Q: What is the target, and where does the binder sit on it?

A: It is a CBS domain-containing protein from Lysobacter. The site is mostly helical, with aromatic and aliphatic side chains among charged ones. All structures and binding outcomes here are computed, and none has been measured.

Q: Here is the target sequence: MSRSNTVRELIKRAPITTNPTDPLSEAYRLMREHDVSQLPVLDGGHIAGIVDESDILLHVYGDPKRFADPVSIAMVTRLELTPAGASLETLLPIFERGHVAMIAENGKLTGLITRVDLLDWLGSAVA

And here is the starting minibinder, of 67 residues: SPTPRELRLQRRLAELAEQLRRAMAAAGIPPGQPPRVQRDRRQRPPVIVRLERQIVEVVHELWEEMQ

How do they meet?

A: The binder's second helix lies along target Y28, L57, Y61, P64 and F67, while a binder loop makes salt bridges to target D35, D52 and D55.

Q: Each trial mutates the running best, initially this binder. Does the Q43F, E52R, R53A variant bind more tightly or more loosely?

A: Far more loosely, by prediction. Originally, loop residue Q43 hydrogen-bonds to the backbone of target F95. On the binder's helix, E52 hydrogen-bonds to target S54 and R53 pairs with target E53. The variant cannot be placed reliably, so its contacts are unknown and no single mutation takes the blame.

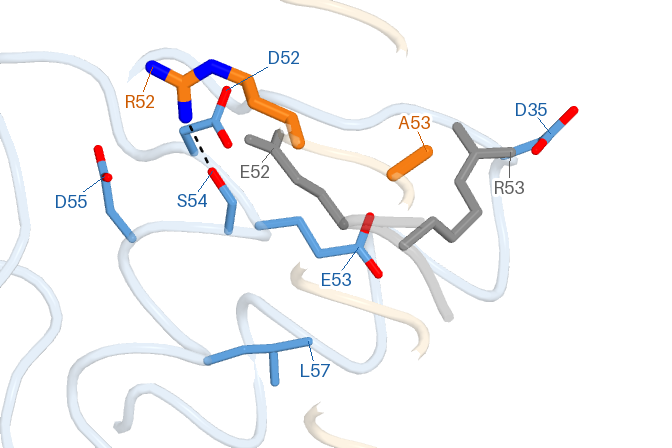
Binder E52R and R53A near target E53, S54 and L57, with old side chains gray, new ones orange and target residues blue. In every panel, a dashed line is a polar contact in that particular model; the text follows the consensus of the predictions, so the two can differ.

Q: Is binding worse or better with R41G, E57N and H60N?

A: Predicted binding is much worse. In the running best, loop residue R41 pairs with target D35, helix residue E57 pairs with target R32, and H60 rests against target Y28 and F67. No dependable pose emerges afterward; losing both charges may contribute.

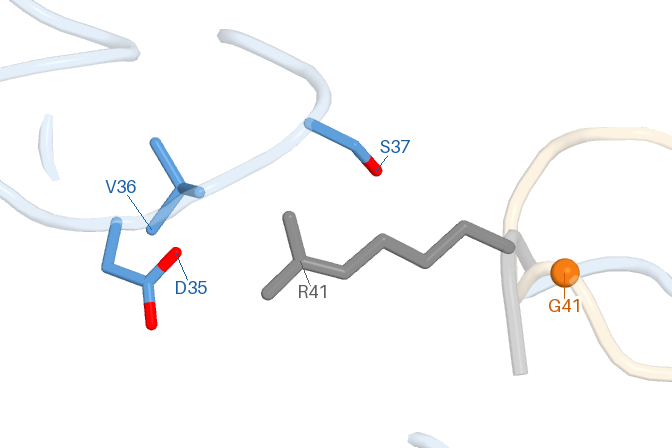
Binder R41G, overlaid on the earlier pose, beside target D35, V36 and S37.

Q: Do R39M, Q43L and E52L help or hurt?

A: They hurt predicted binding. In the loop, M39 loses the salt bridge to target D52, although binder R44 picks one up, and L43 loses the hydrogen bond to target F95. On the helix, L52 gives up the bond to target S54. The nonpolar replacements seem to offer little packing in return.

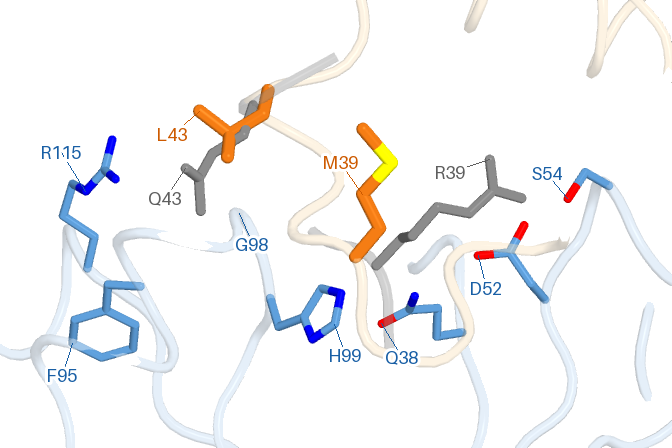
Binder R39M and Q43L among target Q38, D52, F95 and G98.

Q: Does binding survive V37I, R39Q and V56K intact?

A: No, it is expected to weaken sharply. Beforehand, loop residue V37 only grazes the target, R39 pairs with target D52, and helix residue V56 sits against target Y28 and L57. A lysine could be costly in that hydrophobic spot, but without a credible pose this remains a guess.

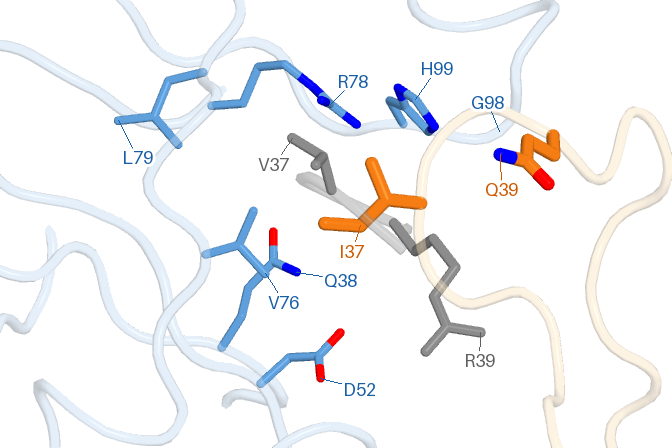
Binder R39Q and V37I, overlaid on the earlier pose, near target D52, V76 and H99.

Q: Is M66I bad news for binding?

A: No, the prediction is neutral. At the end of the second helix, M66 touches target P64 and K65. Isoleucine keeps only the latter contact, which suggests the former matters little here. The starting design remains the running best.

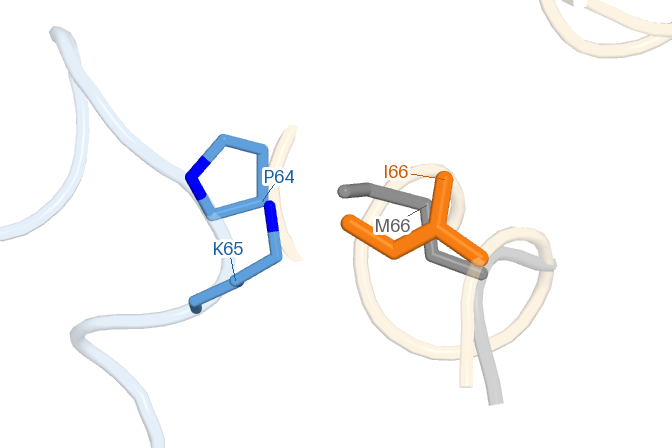
Binder M66I beside target P64 and K65.

Q: After R41Q, R44Q and V56W, does the binder attach better?

A: No, it is predicted to attach far less well. The loop loses two arginines: R41, which pairs with target D35, and R44, which skims target S54. Tryptophan may also be too bulky for valine's place against target Y28 and L57, though no trustworthy pose shows this.

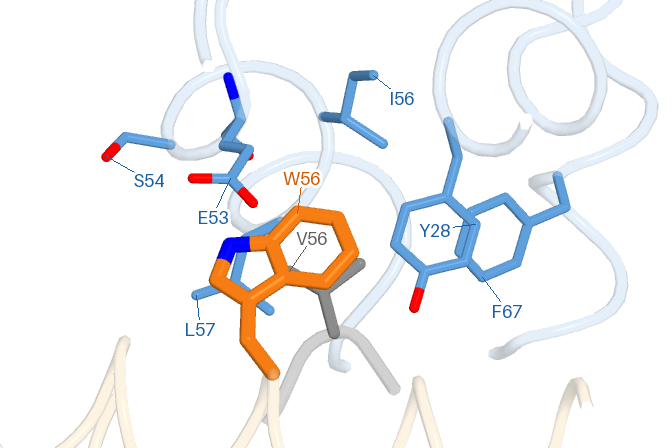
Binder V56W among target Y28, E53, I56, L57 and F67.

Q: Does H60F make binding tighter or looser?

A: Tighter, in the prediction. Histidine at this helix position touches target Y28 and F67; phenylalanine keeps both and adds target S25 and R29. A larger, less polar ring probably suits this aromatic patch. The gain comes even though binder R39 loses its salt bridge to target D52, and H60F is carried forward.

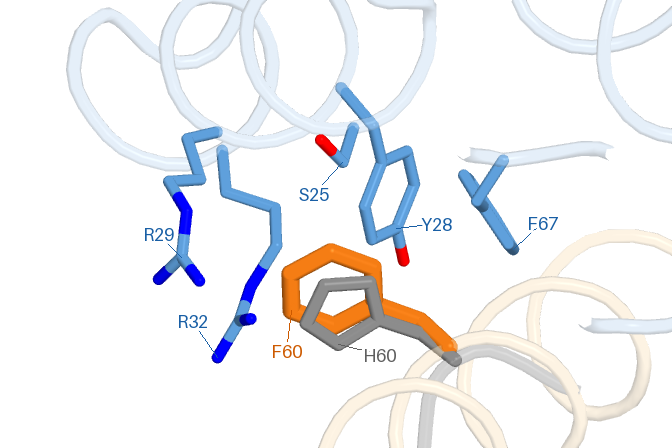
Binder H60F with target S25, Y28, R29 and F67.

Q: Is binding worse or better with V59W?

A: Worse, as modelled. Helix residue V59 meets target V60, P64 and F67. Tryptophan reaches target Y61 and G62 but loses target F67, so the big ring may fit poorly where valine nestles.

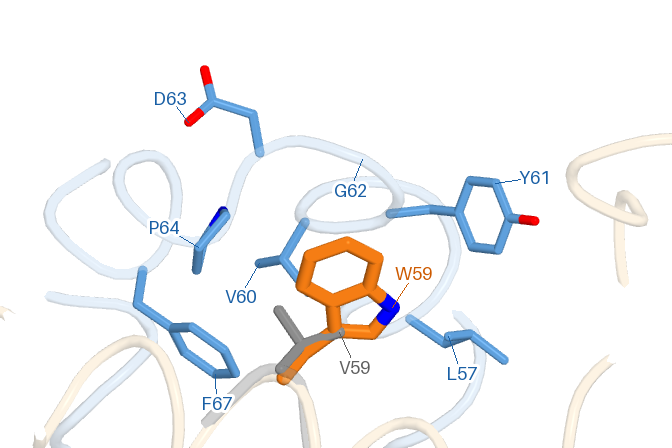
Binder V59W with target V60, Y61, G62, P64 and F67.

Q: Does W63V help or hurt?

A: It hurts predicted binding badly. Late in the helix, W63 spans target S25, P64, K65, F67 and A68. Valine reaches only target P64, and the binder adopts a different pose, suggesting that the broad ring anchors the helix.

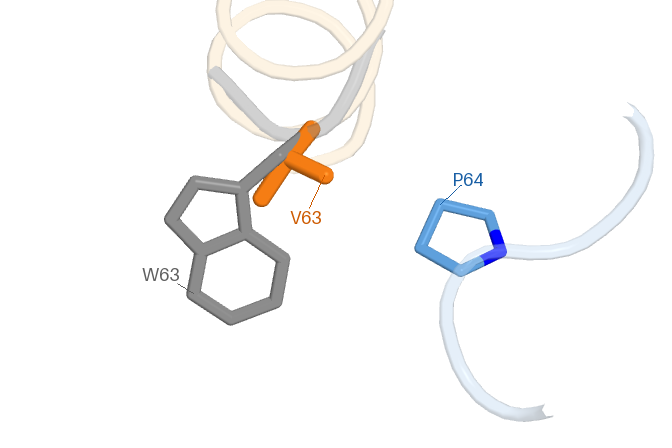
Binder W63V near target P64, with the old binder overlaid on the new pose.

Q: Does binding survive W63Q intact?

A: No, computed binding falls steeply, and the variant has no convincing placement. Glutamine is longer than valine but polar and flexible, and presumably cannot replace the flat face that tryptophan presents around target P64 and F67.

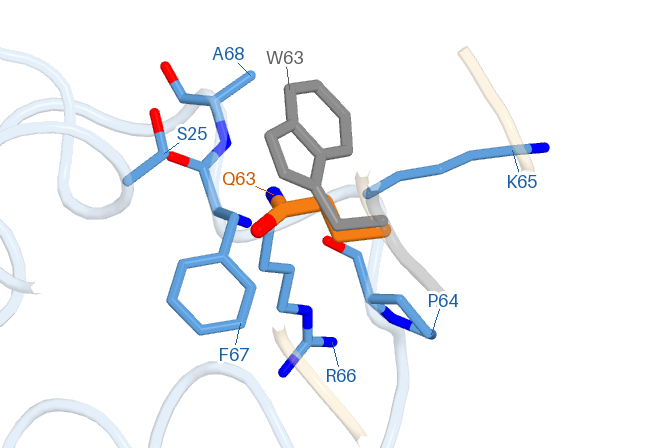
Binder W63Q, overlaid on the earlier pose, among target S25, P64, K65 and F67.

Q: Are R36Q, E57Q and V59I bad news?

A: No, good news: predicted binding rises. On the helix, I59 keeps valine's contacts and adds target Y61. Q57 trades a salt bridge with target R32 for a hydrogen bond, retaining another to target Y28. Loop position 36, by now without a stable contact, brushes target S54 and L58 as glutamine. Fuller packing may help, but the effects cannot be separated. All three mutations join the running best.

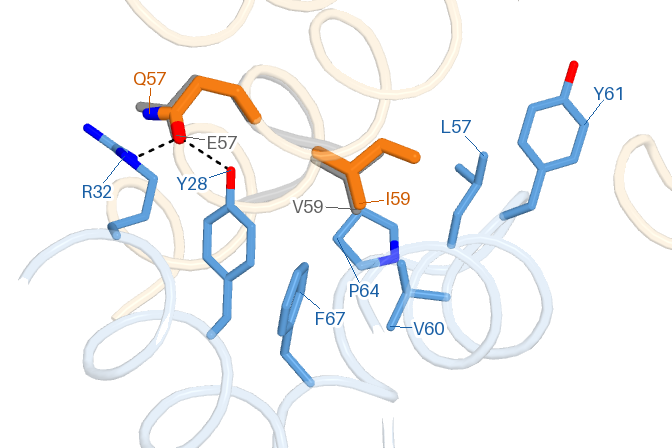
Binder V59I and E57Q with target Y28, R32, V60, Y61 and F67.

Q: After F60L, does the binder attach better?

A: No, less well, by prediction. Of phenylalanine's partners, target S25, Y28, R29 and F67, leucine keeps only the last. The pose shifts and binder Q57 loses its hydrogen bonds, although the loop gains backbone ones. Hydrophobicity without the ring appears insufficient here.

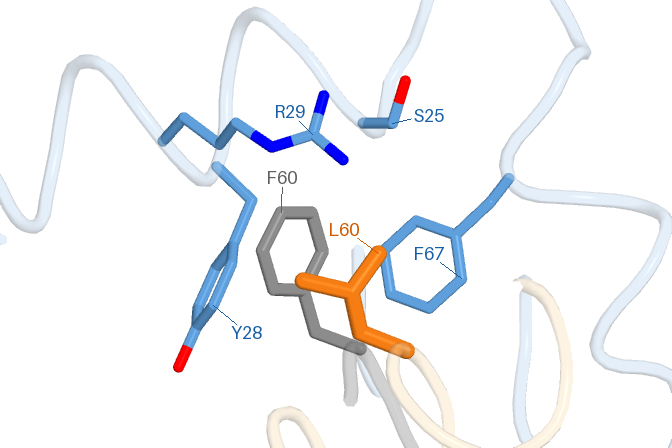
Binder F60L with target S25, Y28, R29 and F67.

Q: Does the I55M variant bind more tightly or more loosely?

A: Neither; it is expected to bind about as well. Both side chains reach from the helix to target L57 and Y61, so their exact shape seems unimportant. Isoleucine stays.

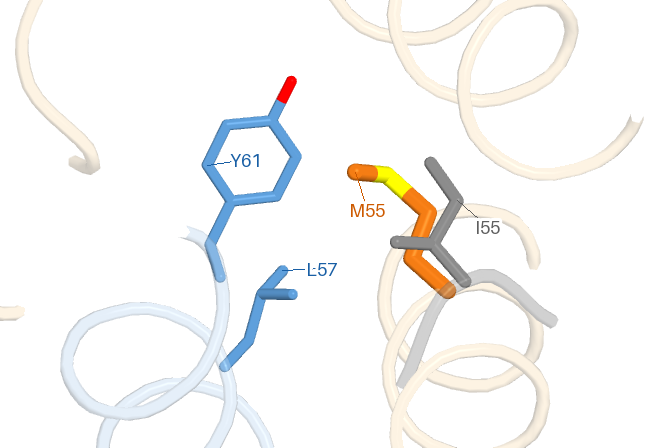
Binder I55M beside target L57 and Y61.

Q: Is binding worse or better with Q57W?

A: Neither; the prediction is essentially unchanged. Glutamine hydrogen-bonds to target Y28 and R32, whereas tryptophan has a backbone hydrogen bond with the former and leans against the latter. Packing may offset the lost polar contact. The running best keeps glutamine.

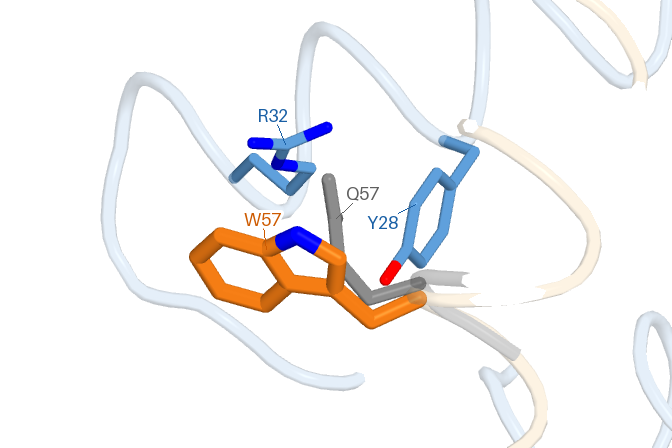
Binder Q57W beside target Y28 and R32.

Q: Does Q43L alone help or hurt?

A: Neither, as modelled. In the running best this loop residue merely grazes target R115, and leucine does the same, so there is apparently little to lose. The mutation is not kept.

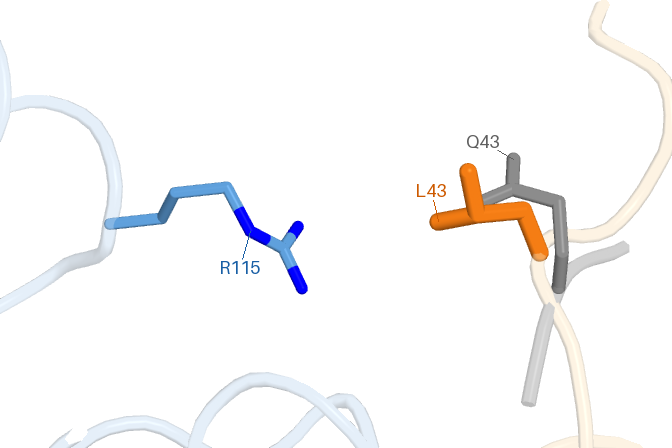
Binder Q43L near target R115.

Q: Does binding survive M66Q intact?

A: Yes, predicted binding holds. Methionine's packing against target P64 and K65 fades to a light touch with glutamine, again suggesting that the helix tip contributes little. Methionine stays.

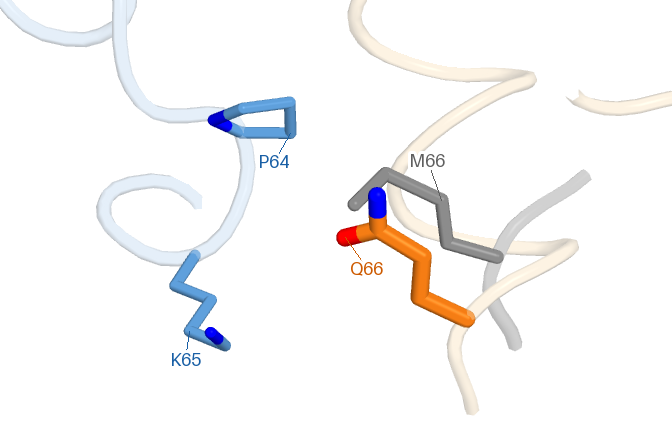
Binder M66Q beside target P64 and K65.

Q: Are V56R, I59L and W63V bad news?

A: Yes, predicted binding suffers greatly, and the pose changes. R56 pairs with target E53 but loses target L57 and approaches the like charge of target R32. L59 retains only target F67, and V63 only target P64. W63V is very damaging alone, so it could explain the drop, leaving the other two hard to judge.

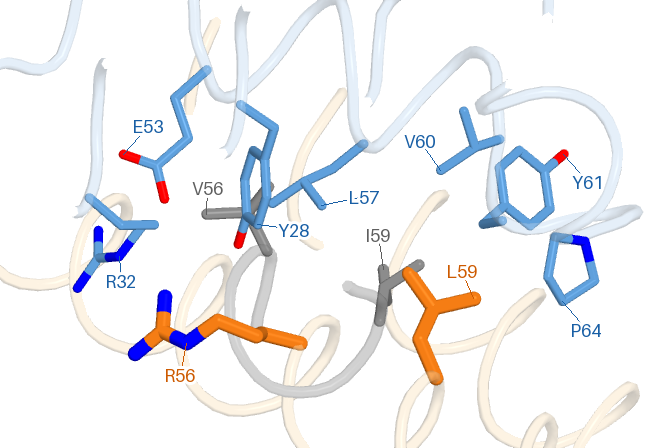
Binder I59L and V56R among target Y28, R32, E53, L57 and Y61.

Q: After V56L, L62I and W63Y, does the binder attach better?

A: Yes, it is predicted to attach better. L56 keeps target Y28 and L57 and extends to target E53, I56 and F67. I62 touches target P64 as leucine does. Y63 preserves tryptophan's contacts and adds target A68. Leucine plausibly fills spare room while tyrosine maintains the aromatic anchor, but none of these helix mutations is isolated. All three are kept.

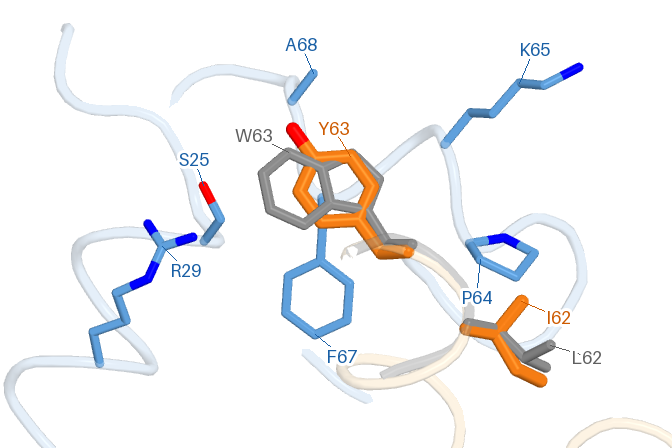
Binder W63Y and L62I with target S25, P64, K65, F67 and A68.

Q: Which design is best overall?

A: The one carrying R36Q, V56L, E57Q, V59I, H60F, L62I and W63Y. It is predicted to bind far better than the start, with a confidently modelled interface.

Its sequence is: SPTPRELRLQRRLAELAEQLRRAMAAAGIPPGQPPQVQRDRRQRPPVIVRLERQILQVIFEIYEEMQ

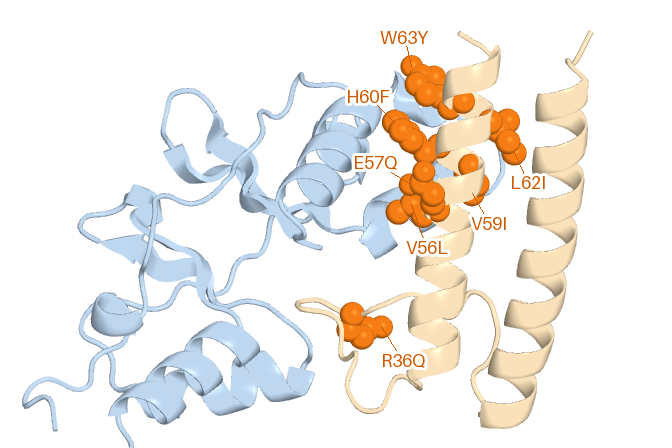
The whole final complex, with the target pale blue, the binder pale orange and side chains that differ from the start as orange spheres.

Q: What does this target want from a binder?

A: The predictions favor a hydrophobic helix face, formed by binder positions 56, 59, 60 and 63, converging on target F67. They favor medium aliphatic side chains at the first two, leucine and isoleucine in the best design, and aromatic rings at the others: phenylalanine at 60 and tyrosine or tryptophan at 63.

Polar partners border that face. Binder Q57 hydrogen-bonds to target Y28 and R32, while binder R39, R53 and E64 pair with target D55, E53 and R29, respectively. Binder positions 55, 57 and 66 tolerate some variety.

The predictions argue against removing the ring at binder position 60 or 63, placing tryptophan at 59, or stripping several polar contacts at once. Positive charge or great bulk at 56 also looks risky, though that evidence comes only from combined mutations.